# Designing a nanobody against a bacterial bS18 acetyltransferase

The target is the bacterial enzyme that acetylates the N-terminal alanine of ribosomal protein bS18.

Target sequence: MDKLVIRDMGEEDILEVVNIEQVSFSTPWSEQSFLRELYRKYSIMKVAVFRDKIIGYICADYKFHEACILNLAVHPDYRRRGVATILMNNVINELKNRGCVFLYLKVRFSNTGAKEFYKRFGFKTESIRKKYYSNPDEDALVMMGRL

Starting nanobody (VHH): DVQLVESGGGLVQAGGSLRLSCAASGFEFEKYIMYWGRQAPGKGREWVSGIIPYTNLTAYASSVKGRFTISRDNAKNTLYLQMNNLKPEDTALYYCVKSNLFAYPLWGYNLFVLYWGQGTQVTVSS

Modelled complex:
């Protein structure tokens, strides 16, 4: 926890990010998906760095006064130590500074841990997207909050 | 076809009030974040207020907070802006805005599209 640094993601980070992604999700983003998002004009891509190792990341898009958290993961060995909270707070602050007022995201309907995590940031259930996820097929819960 | 038709503008004395309406059609109004924006003569477009569809959370630009109230009636597909204590600097063309929330997040923000109404003129005399 000492010397945890949140900074912008760069191309040199992508391989470490992909390694975390692949062990975190059943339908992981590809390296190419991270690269496309990294160079998207209205994106925020951050890494959490501890002792020169990437231990987490967060990806968000924004436009107008809306933003979406696209991806958030923490390295398995560093979970339950507040890293996800620090990443979330960092991105929320940057989105506020950019004039965003509403933030939304999707989680697998079954992902009770993620639902409880986002509720702590004031997110509320807004709607359900049927069969949004695959492997396995699953509905997405859409959650929204005010910044 | 998405259509947004504003009404309720007009000439009003400073300190006065107006209520704007935006009749929406061509989409499932109750599922979308809606906004009011404005454009004063010789200036760029300015965000005024927004409202989330189901939880009814609202947000306001600092210049109008405490004076303007955004609301929606999902049964009537109508967005409202109650404007109180109007000032000459509130003179502008006011338009409602629909975002395309459902195009997000697959394949990124490039599918994010805003729909704008034609606007209703508000003129505040001193």

The site lies largely on strands and adjoining loops, where the target's Phe64, Val101, Phe102 and Met144 offer nonpolar surface among charged residues such as Asp61 and Glu66. Numbering runs sequentially along each chain and follows no antibody scheme.

All structures and outcomes here are computer predictions, untested at the bench. Each mutant alters the nanobody and is compared with the current lead, the best design so far.

## p.Tyr35Lys

The p.Tyr35Lys mutant underperforms the starting design by a wide margin in silico. Tyr35, in CDR1, lies against the target's Phe64, Glu66 and Phe102 and hydrogen-bonds to Glu66. With lysine, no reliable complex is predicted. A positive charge near glutamate apparently cannot replace a ring that serves both aromatic and polar neighbours.

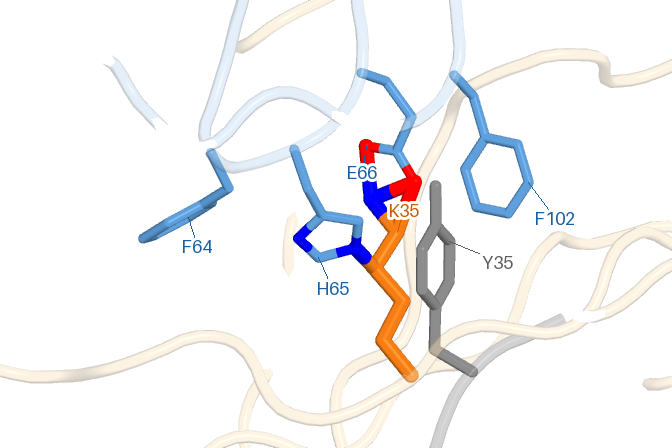
The p.Tyr35Lys site, with the old side chain gray, the new one orange, and target Phe64, His65, Glu66 and Phe102 blue. Throughout, dashed lines are the polar contacts of just the one model drawn; a bond that most other predictions lack is treated as absent in the text.

## p.Leu106Tyr

With p.Leu106Tyr, the design outperforms the start in silico and becomes the current lead. Leu106, in CDR3, only grazes target Tyr132, and tyrosine brushes target Lys106 and Tyr132. Meanwhile, the nanobody's Val97 and Trp116 lose their packing on target Phe64. These contacts do not explain the gain.

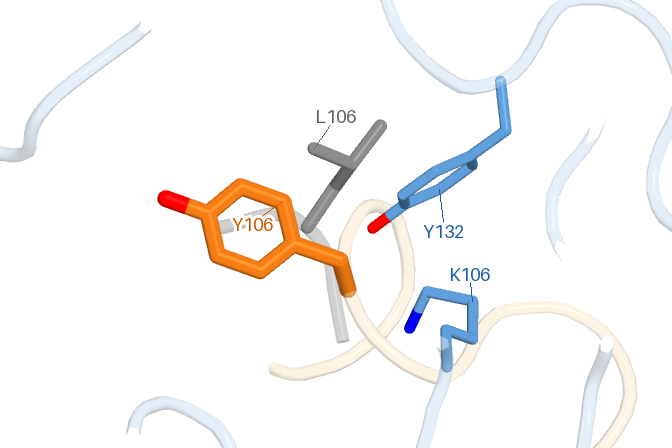
The p.Leu106Tyr mutation beside target Lys106 and Tyr132.

## p.Leu57Gln and p.Phe112Tyr

Together, p.Leu57Gln and p.Phe112Tyr outperform the current lead in silico, and both are carried forward. In CDR2, Leu57 rests on target Gly145 and Arg146, whereas glutamine makes only glancing contacts there and nearby. In CDR3, Phe112 packs against target Lys63 and Phe64; tyrosine keeps Lys63, and nanobody Trp116 regains Phe64. Both mutations add polarity, which may suit these charged surroundings, but neither can be credited alone.

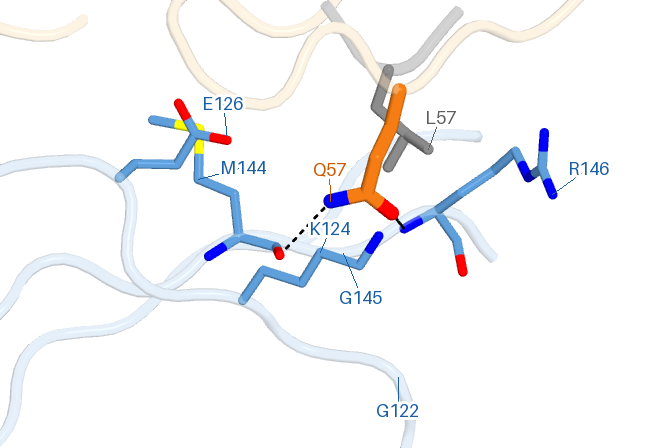
The p.Leu57Gln mutation near target Lys124, Met144, Gly145 and Arg146.

## p.Tyr54Arg

The p.Tyr54Arg mutant underperforms in silico. Tyrosine and arginine at this CDR2 position both lie against target Glu126 and hydrogen-bond to it through the backbone. No salt bridge appears, and the unchanged contacts leave the decline unexplained.

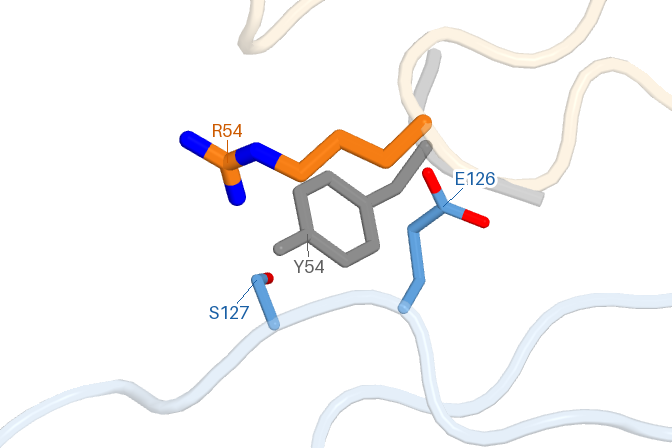
The p.Tyr54Arg mutation beside target Glu126 and Ser127.

## p.Ala59Glu

Introducing p.Ala59Glu makes the design underperform severely in silico. Ala59, in CDR2, nestles against target Val101 and Phe102, and the mutant has no dependable docked structure. Glutamate is probably too large and too costly to strip of water for this nonpolar patch.

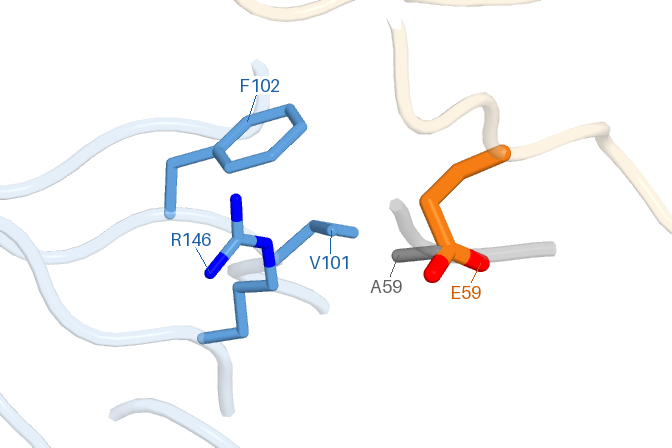
The p.Ala59Glu mutation with target Val101, Phe102 and Arg146.

## p.Leu111Arg

The p.Leu111Arg mutant outperforms the current lead in silico and replaces it. Leu111, in CDR3, has no persistent partner, while arginine forms a salt bridge with target Asp61 and a hydrogen bond to target Tyr104. Nanobody Leu101 also gains packing on target Tyr62 and Ala67. A long, positively charged side chain seems to turn an idle position into an anchor.

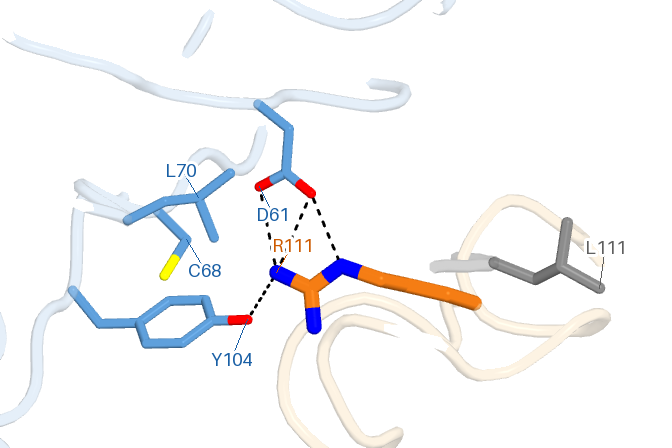
The p.Leu111Arg mutation with target Asp61, Cys68, Leu70 and Tyr104.

## p.Tyr54Lys

In silico, p.Tyr54Lys performs on a par with the current lead, which stays. Lysine keeps the packing and backbone hydrogen bond to target Glu126 but drops the contact that tyrosine now makes with target Ser127. A backbone bond needs no particular side chain, which may explain the tolerance, though not why arginine fared worse in an earlier lead.

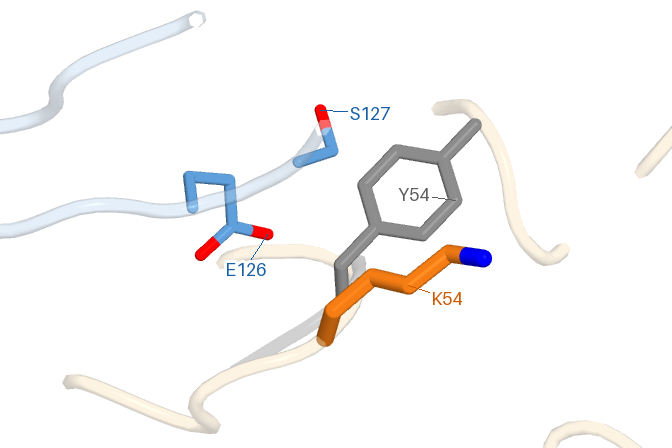
The p.Tyr54Lys mutation next to target Glu126 and Ser127.

## p.Trp107Tyr

Performance in silico is essentially unchanged by p.Trp107Tyr, and it is not adopted. Neither ring at this CDR3 position holds a steady contact with the target. The nanobody's Tyr106 and Tyr112 lose hydrogen bonds they have by now formed with target Arg40, at no evident cost.

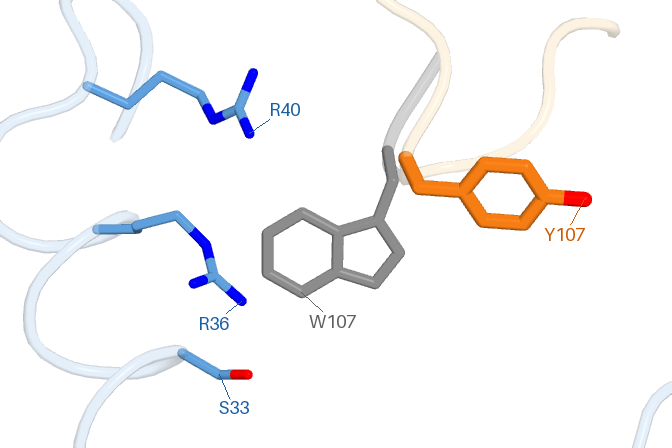
The p.Trp107Tyr mutation near target Ser33, Arg36 and Arg40.

## p.Ile51Phe

The p.Ile51Phe mutant greatly underperforms in silico. Ile51, in CDR2, only skims target Phe102, yet phenylalanine leaves the complex without a trustworthy prediction. So small a contact hardly explains this; the larger ring may disturb the nanobody's own packing beneath the loop.

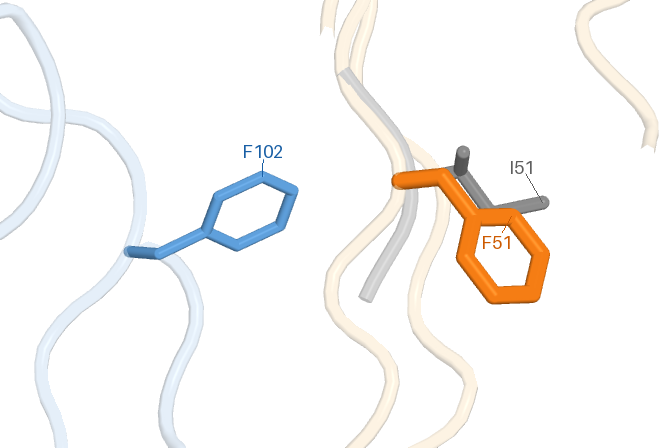
The p.Ile51Phe variant laid onto the earlier design's pose, near target Phe102.

## p.Leu101Tyr and p.Leu114Val

Combining p.Leu101Tyr and p.Leu114Val gives a mutant that underperforms in silico. Both lie in CDR3. Leu101 fits against target Tyr62, Glu66, Ala67 and Tyr104, with a backbone hydrogen bond to the last. Tyrosine adds hydrogen bonds to target Asp61 but gives up that backbone bond and the Tyr62 contact. At 114, the shorter valine keeps target Phe64 and loses Lys63. Either mutation could be responsible, and new hydrogen bonds evidently do not guarantee improvement.

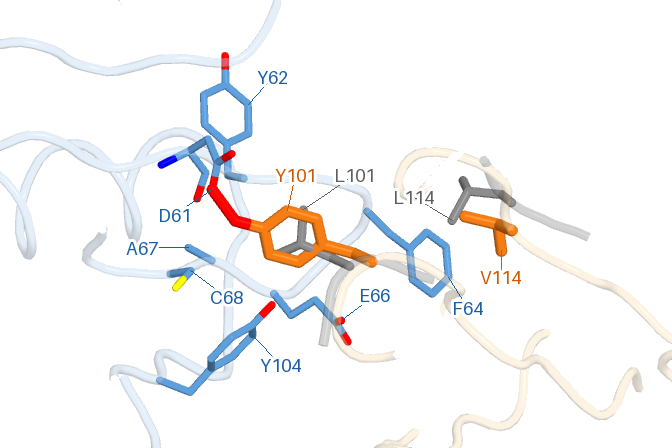
The p.Leu101Tyr and p.Leu114Val mutations among target Asp61, Tyr62, Phe64, Glu66, Ala67 and Tyr104.

## p.Ser99Arg

With p.Ser99Arg, the nanobody underperforms drastically in silico. Ser99, in CDR3, hydrogen-bonds to target Glu66. Arginine could in principle pair with that acid, but no convincing complex emerges, which suggests there is too little room.

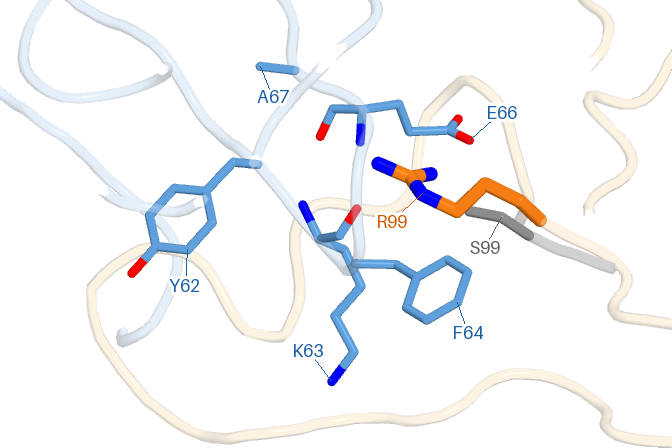
The p.Ser99Arg variant laid onto the earlier design's pose, near target Tyr62, Lys63, Phe64, Glu66 and Ala67.

## p.Arg111Tyr

The p.Arg111Tyr mutant falls far behind the current lead in silico. Arginine's salt bridge to target Asp61 and hydrogen bond to target Tyr104 vanish, and tyrosine finds no stable partner. New packing elsewhere, including nanobody Trp107 on target Trp29, does not compensate. This supports a need for charge and reach at 111.

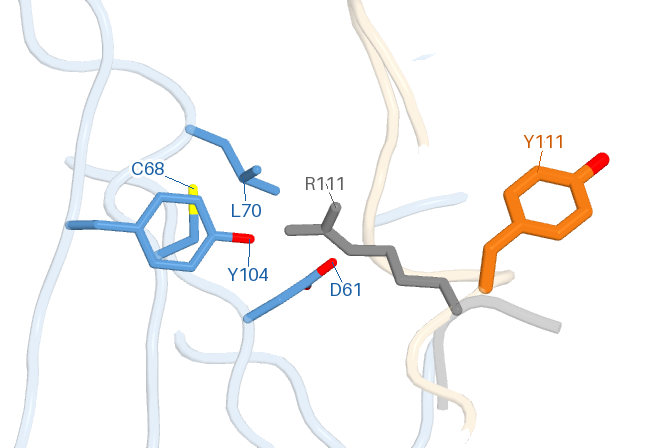
The p.Arg111Tyr mutation with target Asp61, Cys68, Leu70 and Tyr104.

## p.Tyr54Lys and p.Arg111His

Paired, p.Tyr54Lys and p.Arg111His underperform heavily in silico. Lys54 again holds target Glu126, but His111 loses the links to target Asp61 and Tyr104, and the nanobody shifts on the target. Since p.Tyr54Lys alone is neutral in this same lead, histidine is the likely cause: it is shorter than arginine and mostly uncharged at neutral pH.

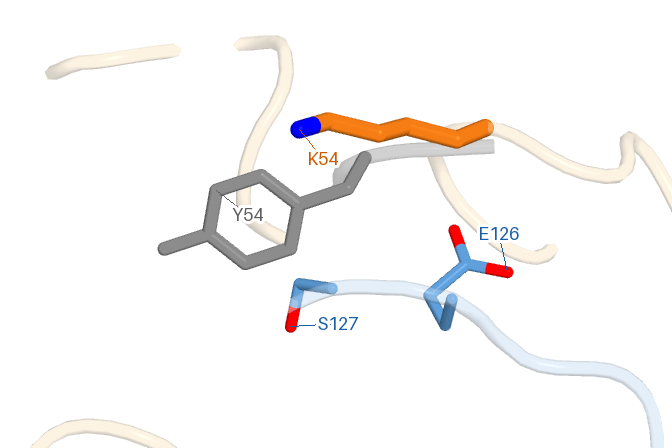
The p.Tyr54Lys mutation of the double mutant, beside target Glu126 and Ser127.

## p.Leu114Tyr

In silico, p.Leu114Tyr underperforms by a large margin. Leucine packs against target Lys63 and Phe64. Tyrosine retains Phe64 and adds hydrogen bonds to target Glu66 and the Lys63 backbone. However, nanobody Val97 and Leu101 lose packing, and Arg111 comes close to the like-charged target Arg40. The ring probably gains its bonds by displacing its neighbours.

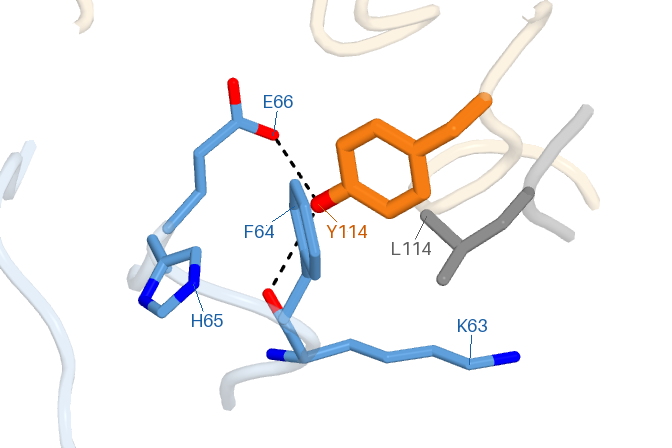
The p.Leu114Tyr mutation against target Lys63, Phe64, His65 and Glu66.

## p.Tyr112Ser

The p.Tyr112Ser mutant sharply underperforms in silico. In the current lead, Tyr112 packs against target Arg40, Tyr42, Asp61 and Lys63, hydrogen-bonding to Arg40 and Asp61 and, through its backbone, to Lys63. Serine maintains none of these contacts, and the binding orientation changes. A hydroxyl seems of little use without the ring that positions it and fills the space.

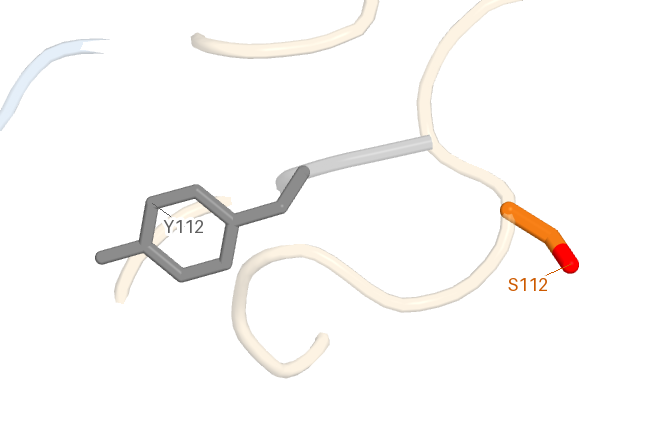
The p.Tyr112Ser site, with the old binder laid onto the new pose and no target residue close enough to draw.

## p.Ser99Leu

Finally, p.Ser99Leu underperforms substantially in silico. Leucine cannot reproduce serine's hydrogen bond to target Glu66, and no credible complex is predicted. Both larger replacements at 99 fare badly, one charged and one nonpolar, so the position probably needs a small polar residue.

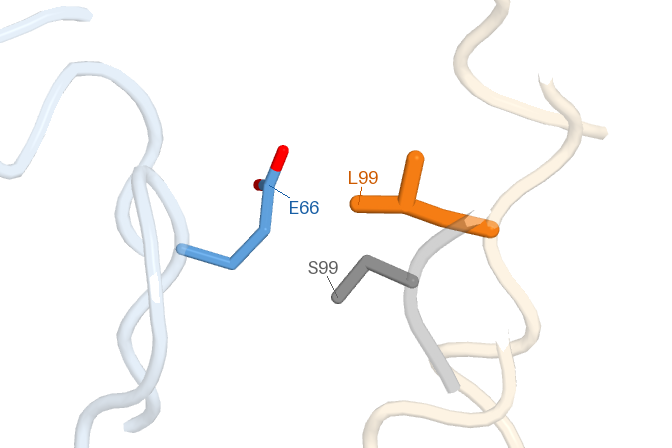
The p.Ser99Leu mutation beside target Glu66.

## The final design

The best design overall carries p.Leu57Gln, p.Leu106Tyr, p.Leu111Arg and p.Phe112Tyr. It far outperforms the start in silico, and its interface is predicted with confidence. Its Tyr106 now lies against target Trp29, Glu37 and Leu70 and hydrogen-bonds to Glu37, contacts absent when that mutation first appeared.

Final sequence: DVQLVESGGGLVQAGGSLRLSCAASGFEFEKYIMYWGRQAPGKGREWVSGIIPYTNQTAYASSVKGRFTISRDNAKNTLYLQMNNLKPEDTALYYCVKSNLFAYPYWGYNRYVLYWGQGTQVTVSS

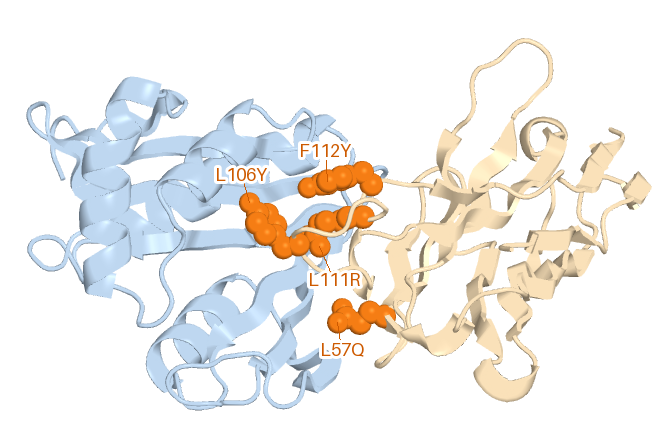
The final complex, with the target pale blue, the nanobody pale orange, and side chains that differ from the start as orange spheres.

## What this target wants from a binder

The predictions favor a nanobody with arginine at 111 to reach target Asp61 and Tyr104, and tyrosine at 112 to span target Arg40, Tyr42, Asp61 and Lys63. Tyrosine is also preferred to leucine at 106. Around target Glu66, they favor Tyr35 and a small hydrogen-bonding Ser99. Nonpolar packing comes from Ala59 on target Val101 and Phe102, Leu101 on target Ala67 and Tyr104, and Leu114 on target Phe64.

The nanobody tolerates lysine at 54 and tyrosine at 107, without predicted benefit. The predictions argue against lysine at 35, glutamate at 59, extra bulk at 51, 99 or 114, shrinking Tyr112, and giving up Arg111. A nearby opposite charge or an extra hydrogen bond appears to help only when the side chain also fits.